Researcher: The target is a ubiquitin-like protease family profile domain-containing protein from Panicum hallii.

Target sequence: MEFSPKMVIAPVLIHWHWCMYVWDFGRNKIIVLDPMDMPLGEEYMATKHRHSVSIMRAAMQEAKQRYFPNTPANMETWGIEYLTVFEARQHYIRSVRHVLREIL

Starting nanobody, numbered sequentially: QVKLEESGGGLVQAGGSLRLSCAASGSTLSIQNMGWFRQAPGKEREFVADIYFEDGDEYYADSVKGRFTIYRDNYKNTVYLQMNSLKPEDTAVYYCNAFDRERRRRYWGQGTQVTVSS

A model of the two together, with the target as the first chain:
């Protein structure tokens, strides 16, 4: 139960467009979803999101330490995945699409 | 609906400088950002630089950071790419692009050739 795969989704506003960062505890990955700029490729998305991902990673690690101190997760070691191919990660897209429609 | 016209490309010796210009015309009121990609023969198109109009944020590929500067004209939807300390590796066709927020569409120019000789 305590180690069941979970996702935490955080909406992030960058340049007045909503993006989503997903902490995937089953894969130890931070997934960056940017519907407007995904087609521009990984280098563009990494450059655009570098600062914001760094801030949100640290904030989420602090929140985990404060509220779930006994859960073993060190998000400082997690890799970042920039979603640029819809077919390979379509379940993330479907999950955040509902949230994006409500925010927009 | 948005047309992009690049200019300023040409032949330059290594270590030299060029300034590229990209003028947007047509329905330009909702352009959110403009930037540059480049493509060398036999390679994939790669990101160079981008500038967001509302907050002025600038983004650069690591390979050009410190050598290239993107900036815009405050009166018009024109962006410039000042390219300094040019290297043969910078040889490519440079494409301007613009994202139109209202239409949710990205437009591309026809490209301008930059050739850096050693």

Modeller: Every structure here, and every gain, loss or tie in binding, is computed rather than measured.

Researcher: The first trial is Y52K+R106I. The nanobody's Y52, in CDR2, rests on target H15 and hydrogen-bonds to D37 and Y44. Its R106, in CDR3, salt-bridges target D37 and touches L40. What happens to binding?

Modeller: It is predicted to get much weaker, with no reliable pose. Losing the ring or the salt bridge could be responsible.

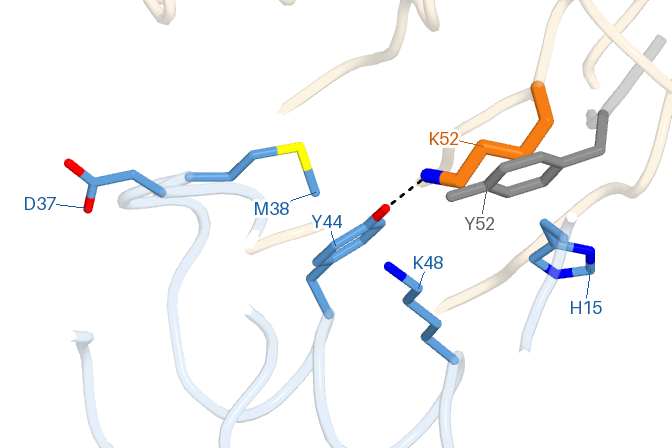
Y52K near target H15, D37 and Y44, with old side chain gray, new orange and target blue. Here and below, any dashes link polar atoms that lie close in one sampled model; some don't hold up in repeat predictions, and the text doesn't count them.

Researcher: Can D50G+Y52K+R104Y be regarded as beneficial? D50, in CDR2, hydrogen-bonds to target Y44; R104, in CDR3, leans on target M36.

Modeller: No, it is predicted to be very detrimental, and its placement is uncertain. Y52K recurs, though never alone.

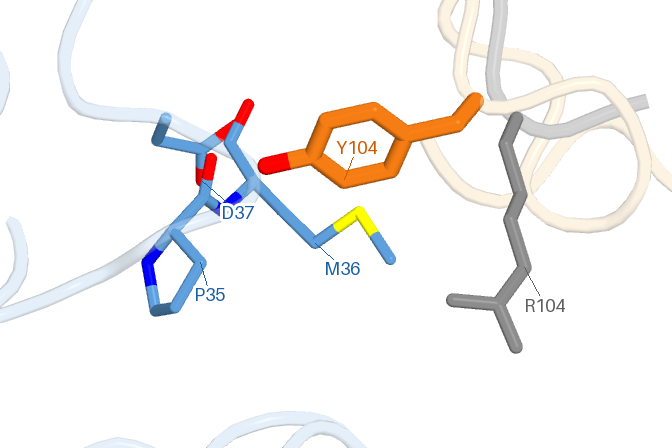
R104Y, overlaid on the earlier pose, near target M36.

Researcher: In CDR2, E54 hydrogen-bonds to target W16, while Y59 bonds to target H15 and lies against T47 and K48. Is E54F+Y59Q better, worse or the same?

Modeller: Worse, by prediction, with no clear pose. Glutamine may miss the broad contact a ring offers.

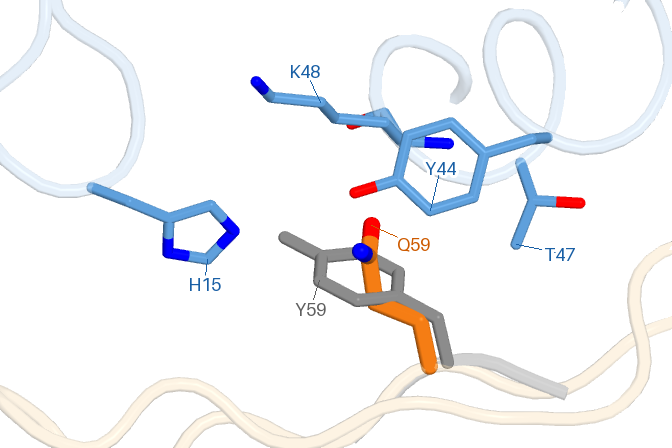
Y59Q near target H15, T47 and K48.

Researcher: At the same positions, is E54D+Y59H stronger or weaker?

Modeller: Much weaker in the model, and not dependably docked. Both side chains shorten, perhaps falling short of their partners.

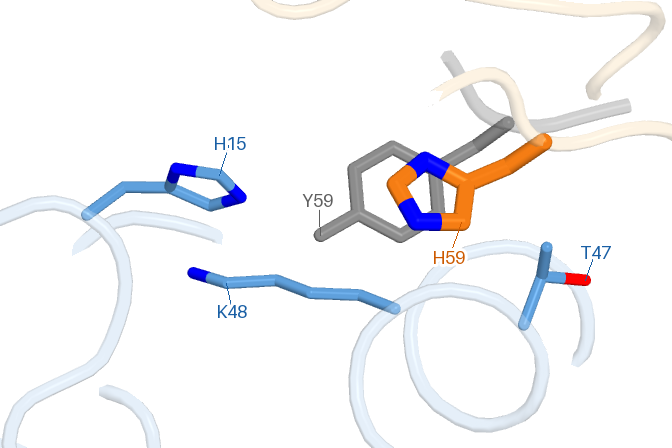
Y59H near target H15, T47 and K48.

Researcher: Q32, in CDR1, hydrogen-bonds to target H17. Does Q32G+Y52F+E54D cost us anything?

Modeller: No, it gains predicted binding and becomes the current lead. G32 only grazes target M36. F52 sits against target H15 and K48, and D54 bonds to H15 while touching W16. The nanobody's N33 now bonds to target D37 and Y44, so removing tyrosine's hydroxyl may have freed those partners.

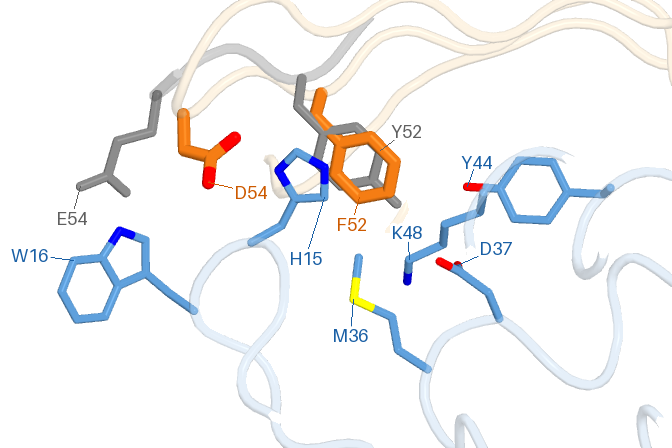
Y52F and E54D near target H15, W16, D37 and Y44.

Researcher: D50 still bonds to target Y44, and F99, in CDR3, covers target M36. What happens with D50S+F99V?

Modeller: Predicted binding weakens, leaving no trustworthy pose. Serine may not reach Y44, and valine offers methionine less surface.

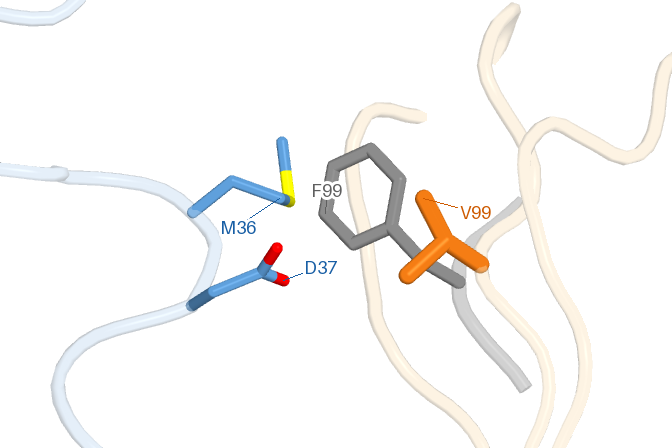
F99V near target M36 and D37.

Researcher: Is N33S+D57L+N97D beneficial? Besides its new bonds, N33 touches target M36. D57, in CDR2, meets target H15, and N97, in CDR3, brushes target L40.

Modeller: No, it is modelled as strongly detrimental, with the pose unresolved. Serine might forfeit N33's bonds, but the edits can't be separated.

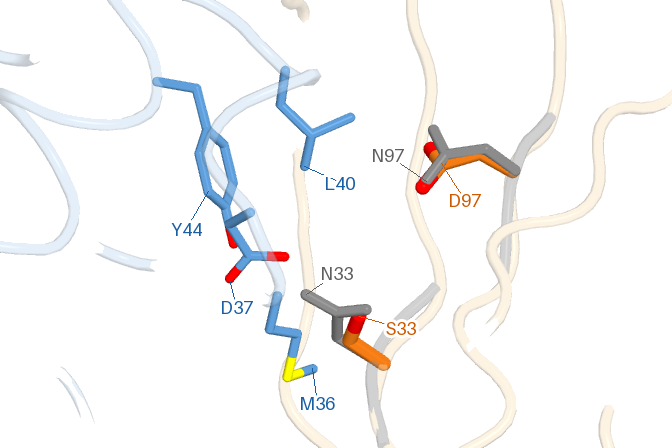
N33S and N97D, overlaid on the earlier pose, near target D37, L40 and Y44.

Researcher: D50Q+Y59D+R106K alters the partners of target Y44, H15 and D37, respectively. Better, worse or the same as the current lead?

Modeller: Far worse, as predicted, without a credible pose. Lysine preserves charge but lacks arginine's spread of hydrogen-bond donors, and position 59 again loses its ring.

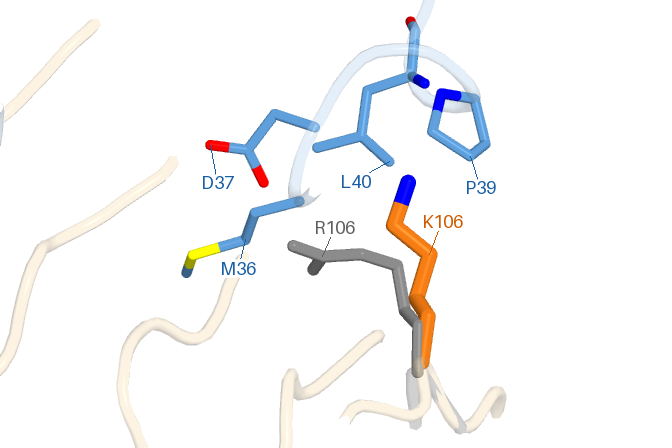
R106K, overlaid on the earlier pose, near target D37 and L40.

Researcher: F52 lies against target H15 and K48, which is a fuller contact than CDR3's R101 makes in skimming H15 and W16. Is F52N+R101P stronger or weaker?

Modeller: Weaker, computationally. P101 settles against target W16, but N52 hardly reaches H15 or W16. The bonds from N33 to target D37 and D50 to target Y44 disappear, suggesting the ring supports its neighbours.

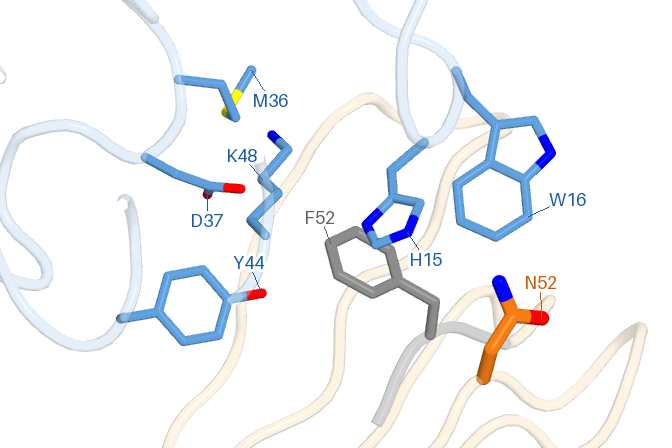
F52N near target H15, W16 and K48.

Researcher: D54 bonds to target H15, its CDR2 neighbour D55 scarcely touches it, and R106 pairs with target D37. Does D54N+D55N+R106K cost anything?

Modeller: Yes, much predicted binding is lost, along with any firm pose. Removing acids near the histidine could matter, as could R106K.

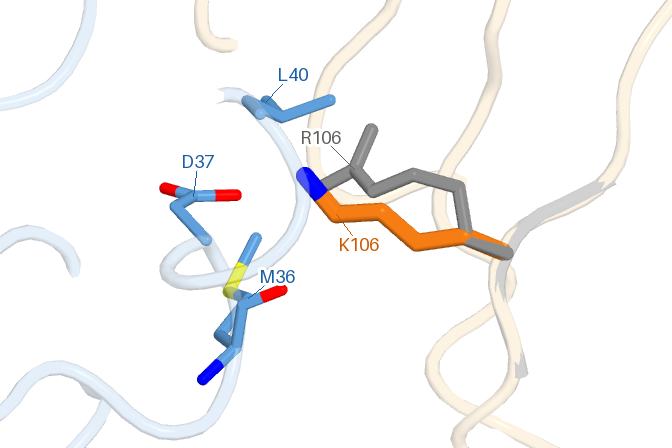
R106K, overlaid on the earlier pose, near target M36, D37 and L40.

Researcher: What happens with Y59W+F99H+R104K? Y59 meets target H15, T47 and K48, F99 meets target M36, and R104 now has no stable partner.

Modeller: Predicted binding falls sharply, and the pose is doubtful. Tryptophan may be too bulky, or histidine too polar for methionine.

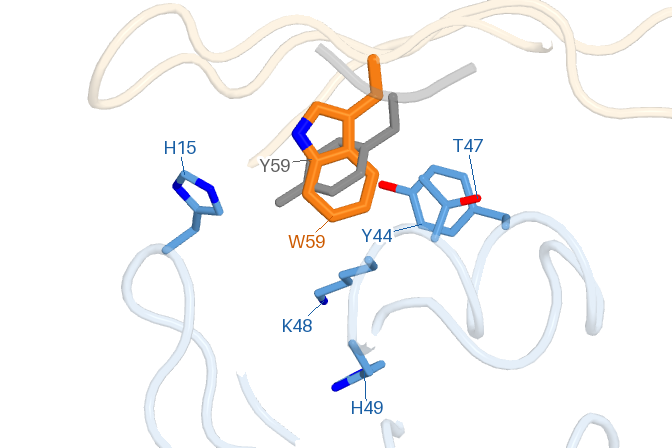
Y59W near target H15, T47 and K48.

Researcher: Is G32I+F52I beneficial, with G32 grazing target M36 and F52 against H15 and K48?

Modeller: No, the prediction is much poorer, with no settled pose. Branched isoleucine may crowd CDR1 or substitute badly for a flat ring.

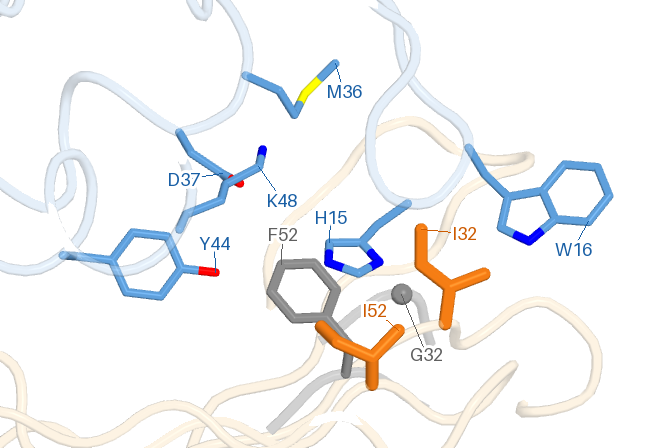
F52I and G32I near target H15, M36 and K48.

Researcher: D57 contacts target H15, and R101 is barely within reach of it. Is D57L+R101I better, worse or the same?

Modeller: Worse in the model, and uncertainly placed. Both D57L variants decline, hinting that H15 prefers a polar neighbour here.

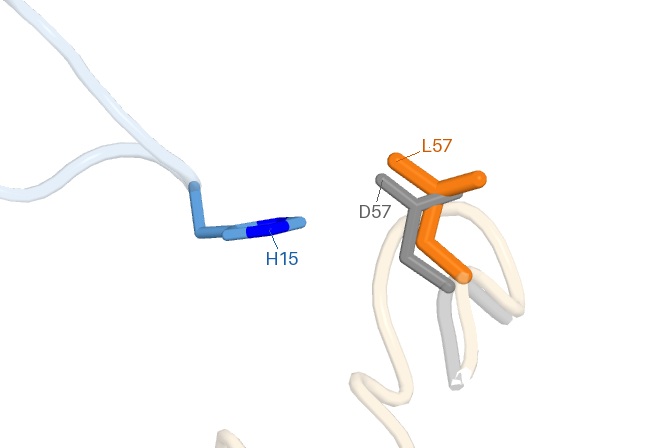
D57L near target H15.

Researcher: Y59F+N97E+F99N changes residues touching target H15, L40 and M36, respectively. Stronger or weaker?

Modeller: Predicted to be far weaker, with no convincing pose. F59 lacks the hydroxyl for H15, while the other edits put polar groups near greasy residues. Either could hurt.

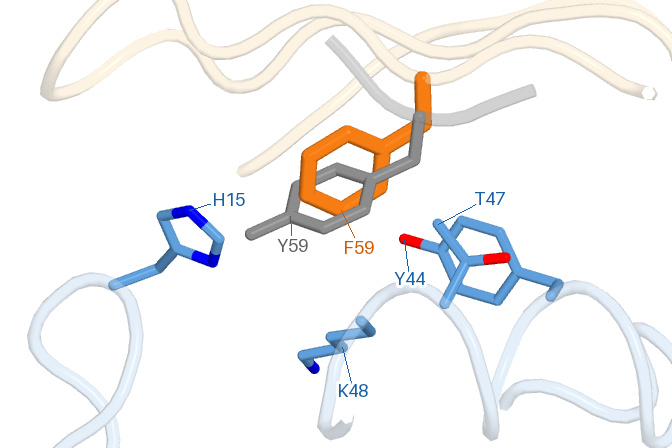
Y59F near target H15, T47 and K48.

Researcher: G32 is just beside target M36, and D54 engages target H15 and W16. Does G32N+D54L cost anything?

Modeller: Yes, predicted binding drops. N32 bonds to target H17, L54 rests on W16, and Y59 packs against H15. But position 54's hydrogen bond goes, as do N33's to target D37 and Y44, probably outweighing the gains.

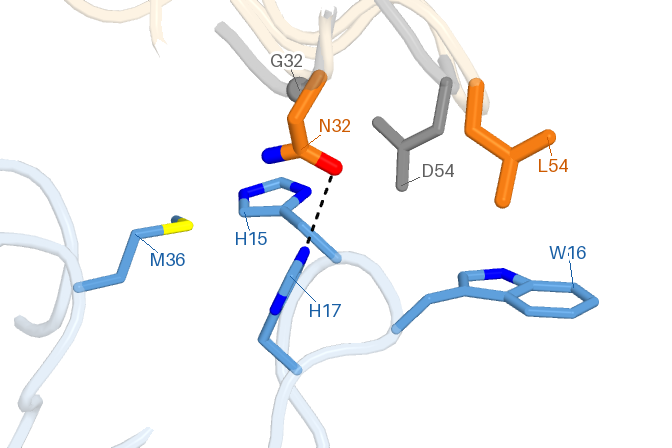
D54L and G32N near target H15, W16 and H17.

Researcher: N33 bonds to target D37 and Y44, while D57 touches target H15 without bonding. What happens with N33H+D57E?

Modeller: Predicted binding improves greatly, making this the current lead. H33 both bonds to and lies against target D37. E57 bonds to target H15, plausibly through its longer reach, and R106 adds a bond to target M36's backbone. Neither edit can take sole credit.

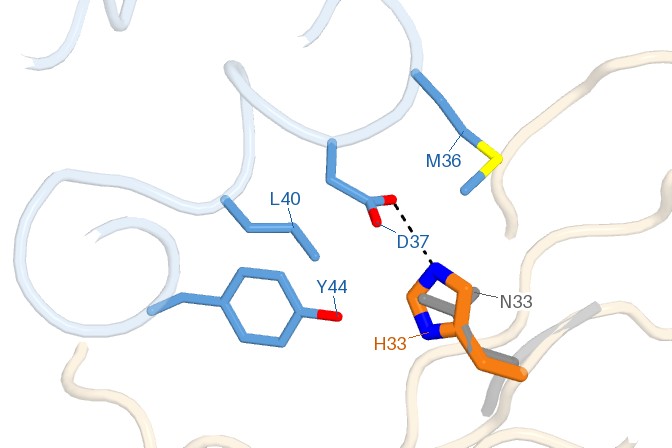
N33H near target M36, D37 and Y44.

Researcher: Is D50L+D54Y beneficial? Those aspartates hydrogen-bond to target Y44 and H15, respectively.

Modeller: No, it is predicted to be highly detrimental, with no dependable pose. These pockets may suit small acids better than bulky groups.

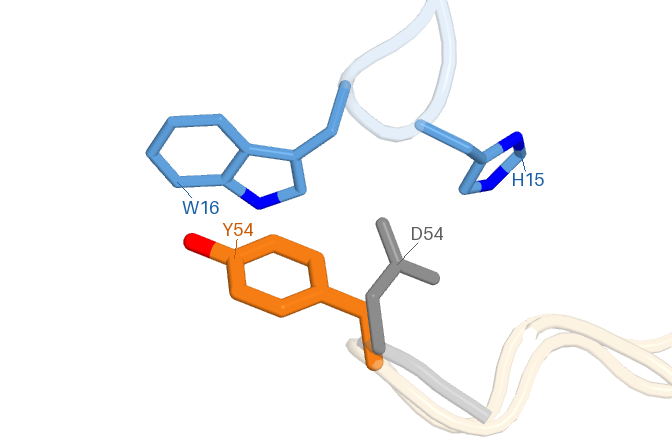
D54Y near target H15 and W16.

Researcher: F52 and D54 both contact target H15, and R104 now brushes target L104. Is F52A+D54Y+R104Y better, worse or the same?

Modeller: Far worse by prediction, and the docking is unclear. Alanine probably leaves a gap, and D54Y again removes an acid beside H15.

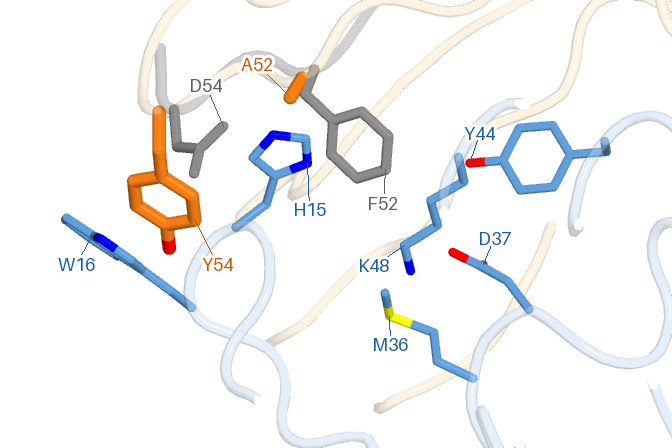
F52A and D54Y near target H15, W16 and K48.

Researcher: H33 bonds to target D37, E57 to target H15, and F99 covers target M36. Is H33N+E57D+F99M stronger or weaker?

Modeller: Weaker, in the model. N33 bonds to target Y44 instead, and D57 touches H15 without bonding. M99 keeps the M36 contact, joined by R104, so the two reversions seem the likelier cause.

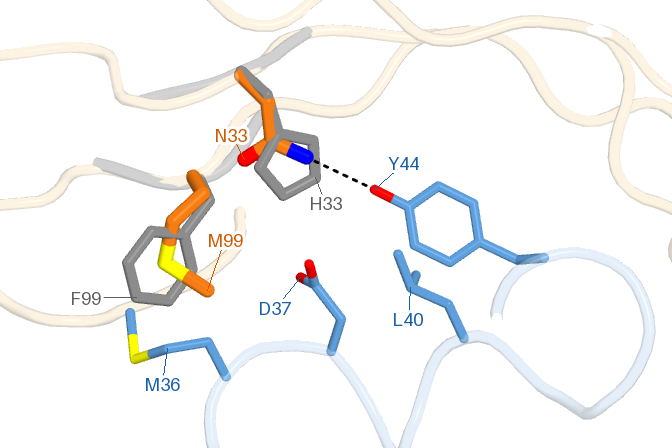
H33N and F99M near target M36, D37 and Y44.

Researcher: Which design is best overall?

Modeller: The one carrying Q32G+N33H+Y52F+E54D+D57E. It is predicted to bind far better than the start, with moderate confidence in its interface.

Final sequence: QVKLEESGGGLVQAGGSLRLSCAASGSTLSIGHMGWFRQAPGKEREFVADIFFDDGEEYYADSVKGRFTIYRDNYKNTVYLQMNSLKPEDTAVYYCNAFDRERRRRYWGQGTQVTVSS

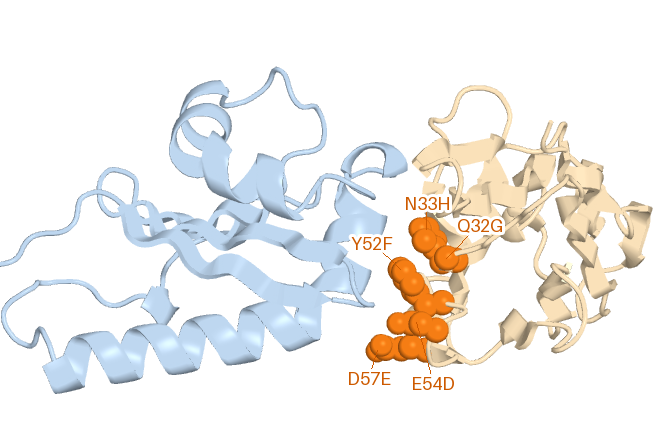
The final complex, with target pale blue, nanobody pale orange and changed side chains as orange spheres.

Researcher: What does this target want from a binder?

Modeller: The predictions favor surrounding target H15 with hydrogen-bonding partners, namely the nanobody's D54, E57 and Y59, plus a phenylalanine ring at 52. For target D37 they favor histidine at 33 and arginine at 106, and for target Y44, aspartate at 50. Hydrophobic contacts complete the interface: F99 on target M36, and framework residues F37, F47 and W108 across target L40, Y44 and T47. Glycine at 32 accompanies the best designs.

They disfavor nonaromatic residues at 52, bulky hydrophobic ones at 54, leucine at 57, and replacing D50, Y59 or R106. Since edits always came in groups, and many variants lack a reliable pose, each preference remains an inference.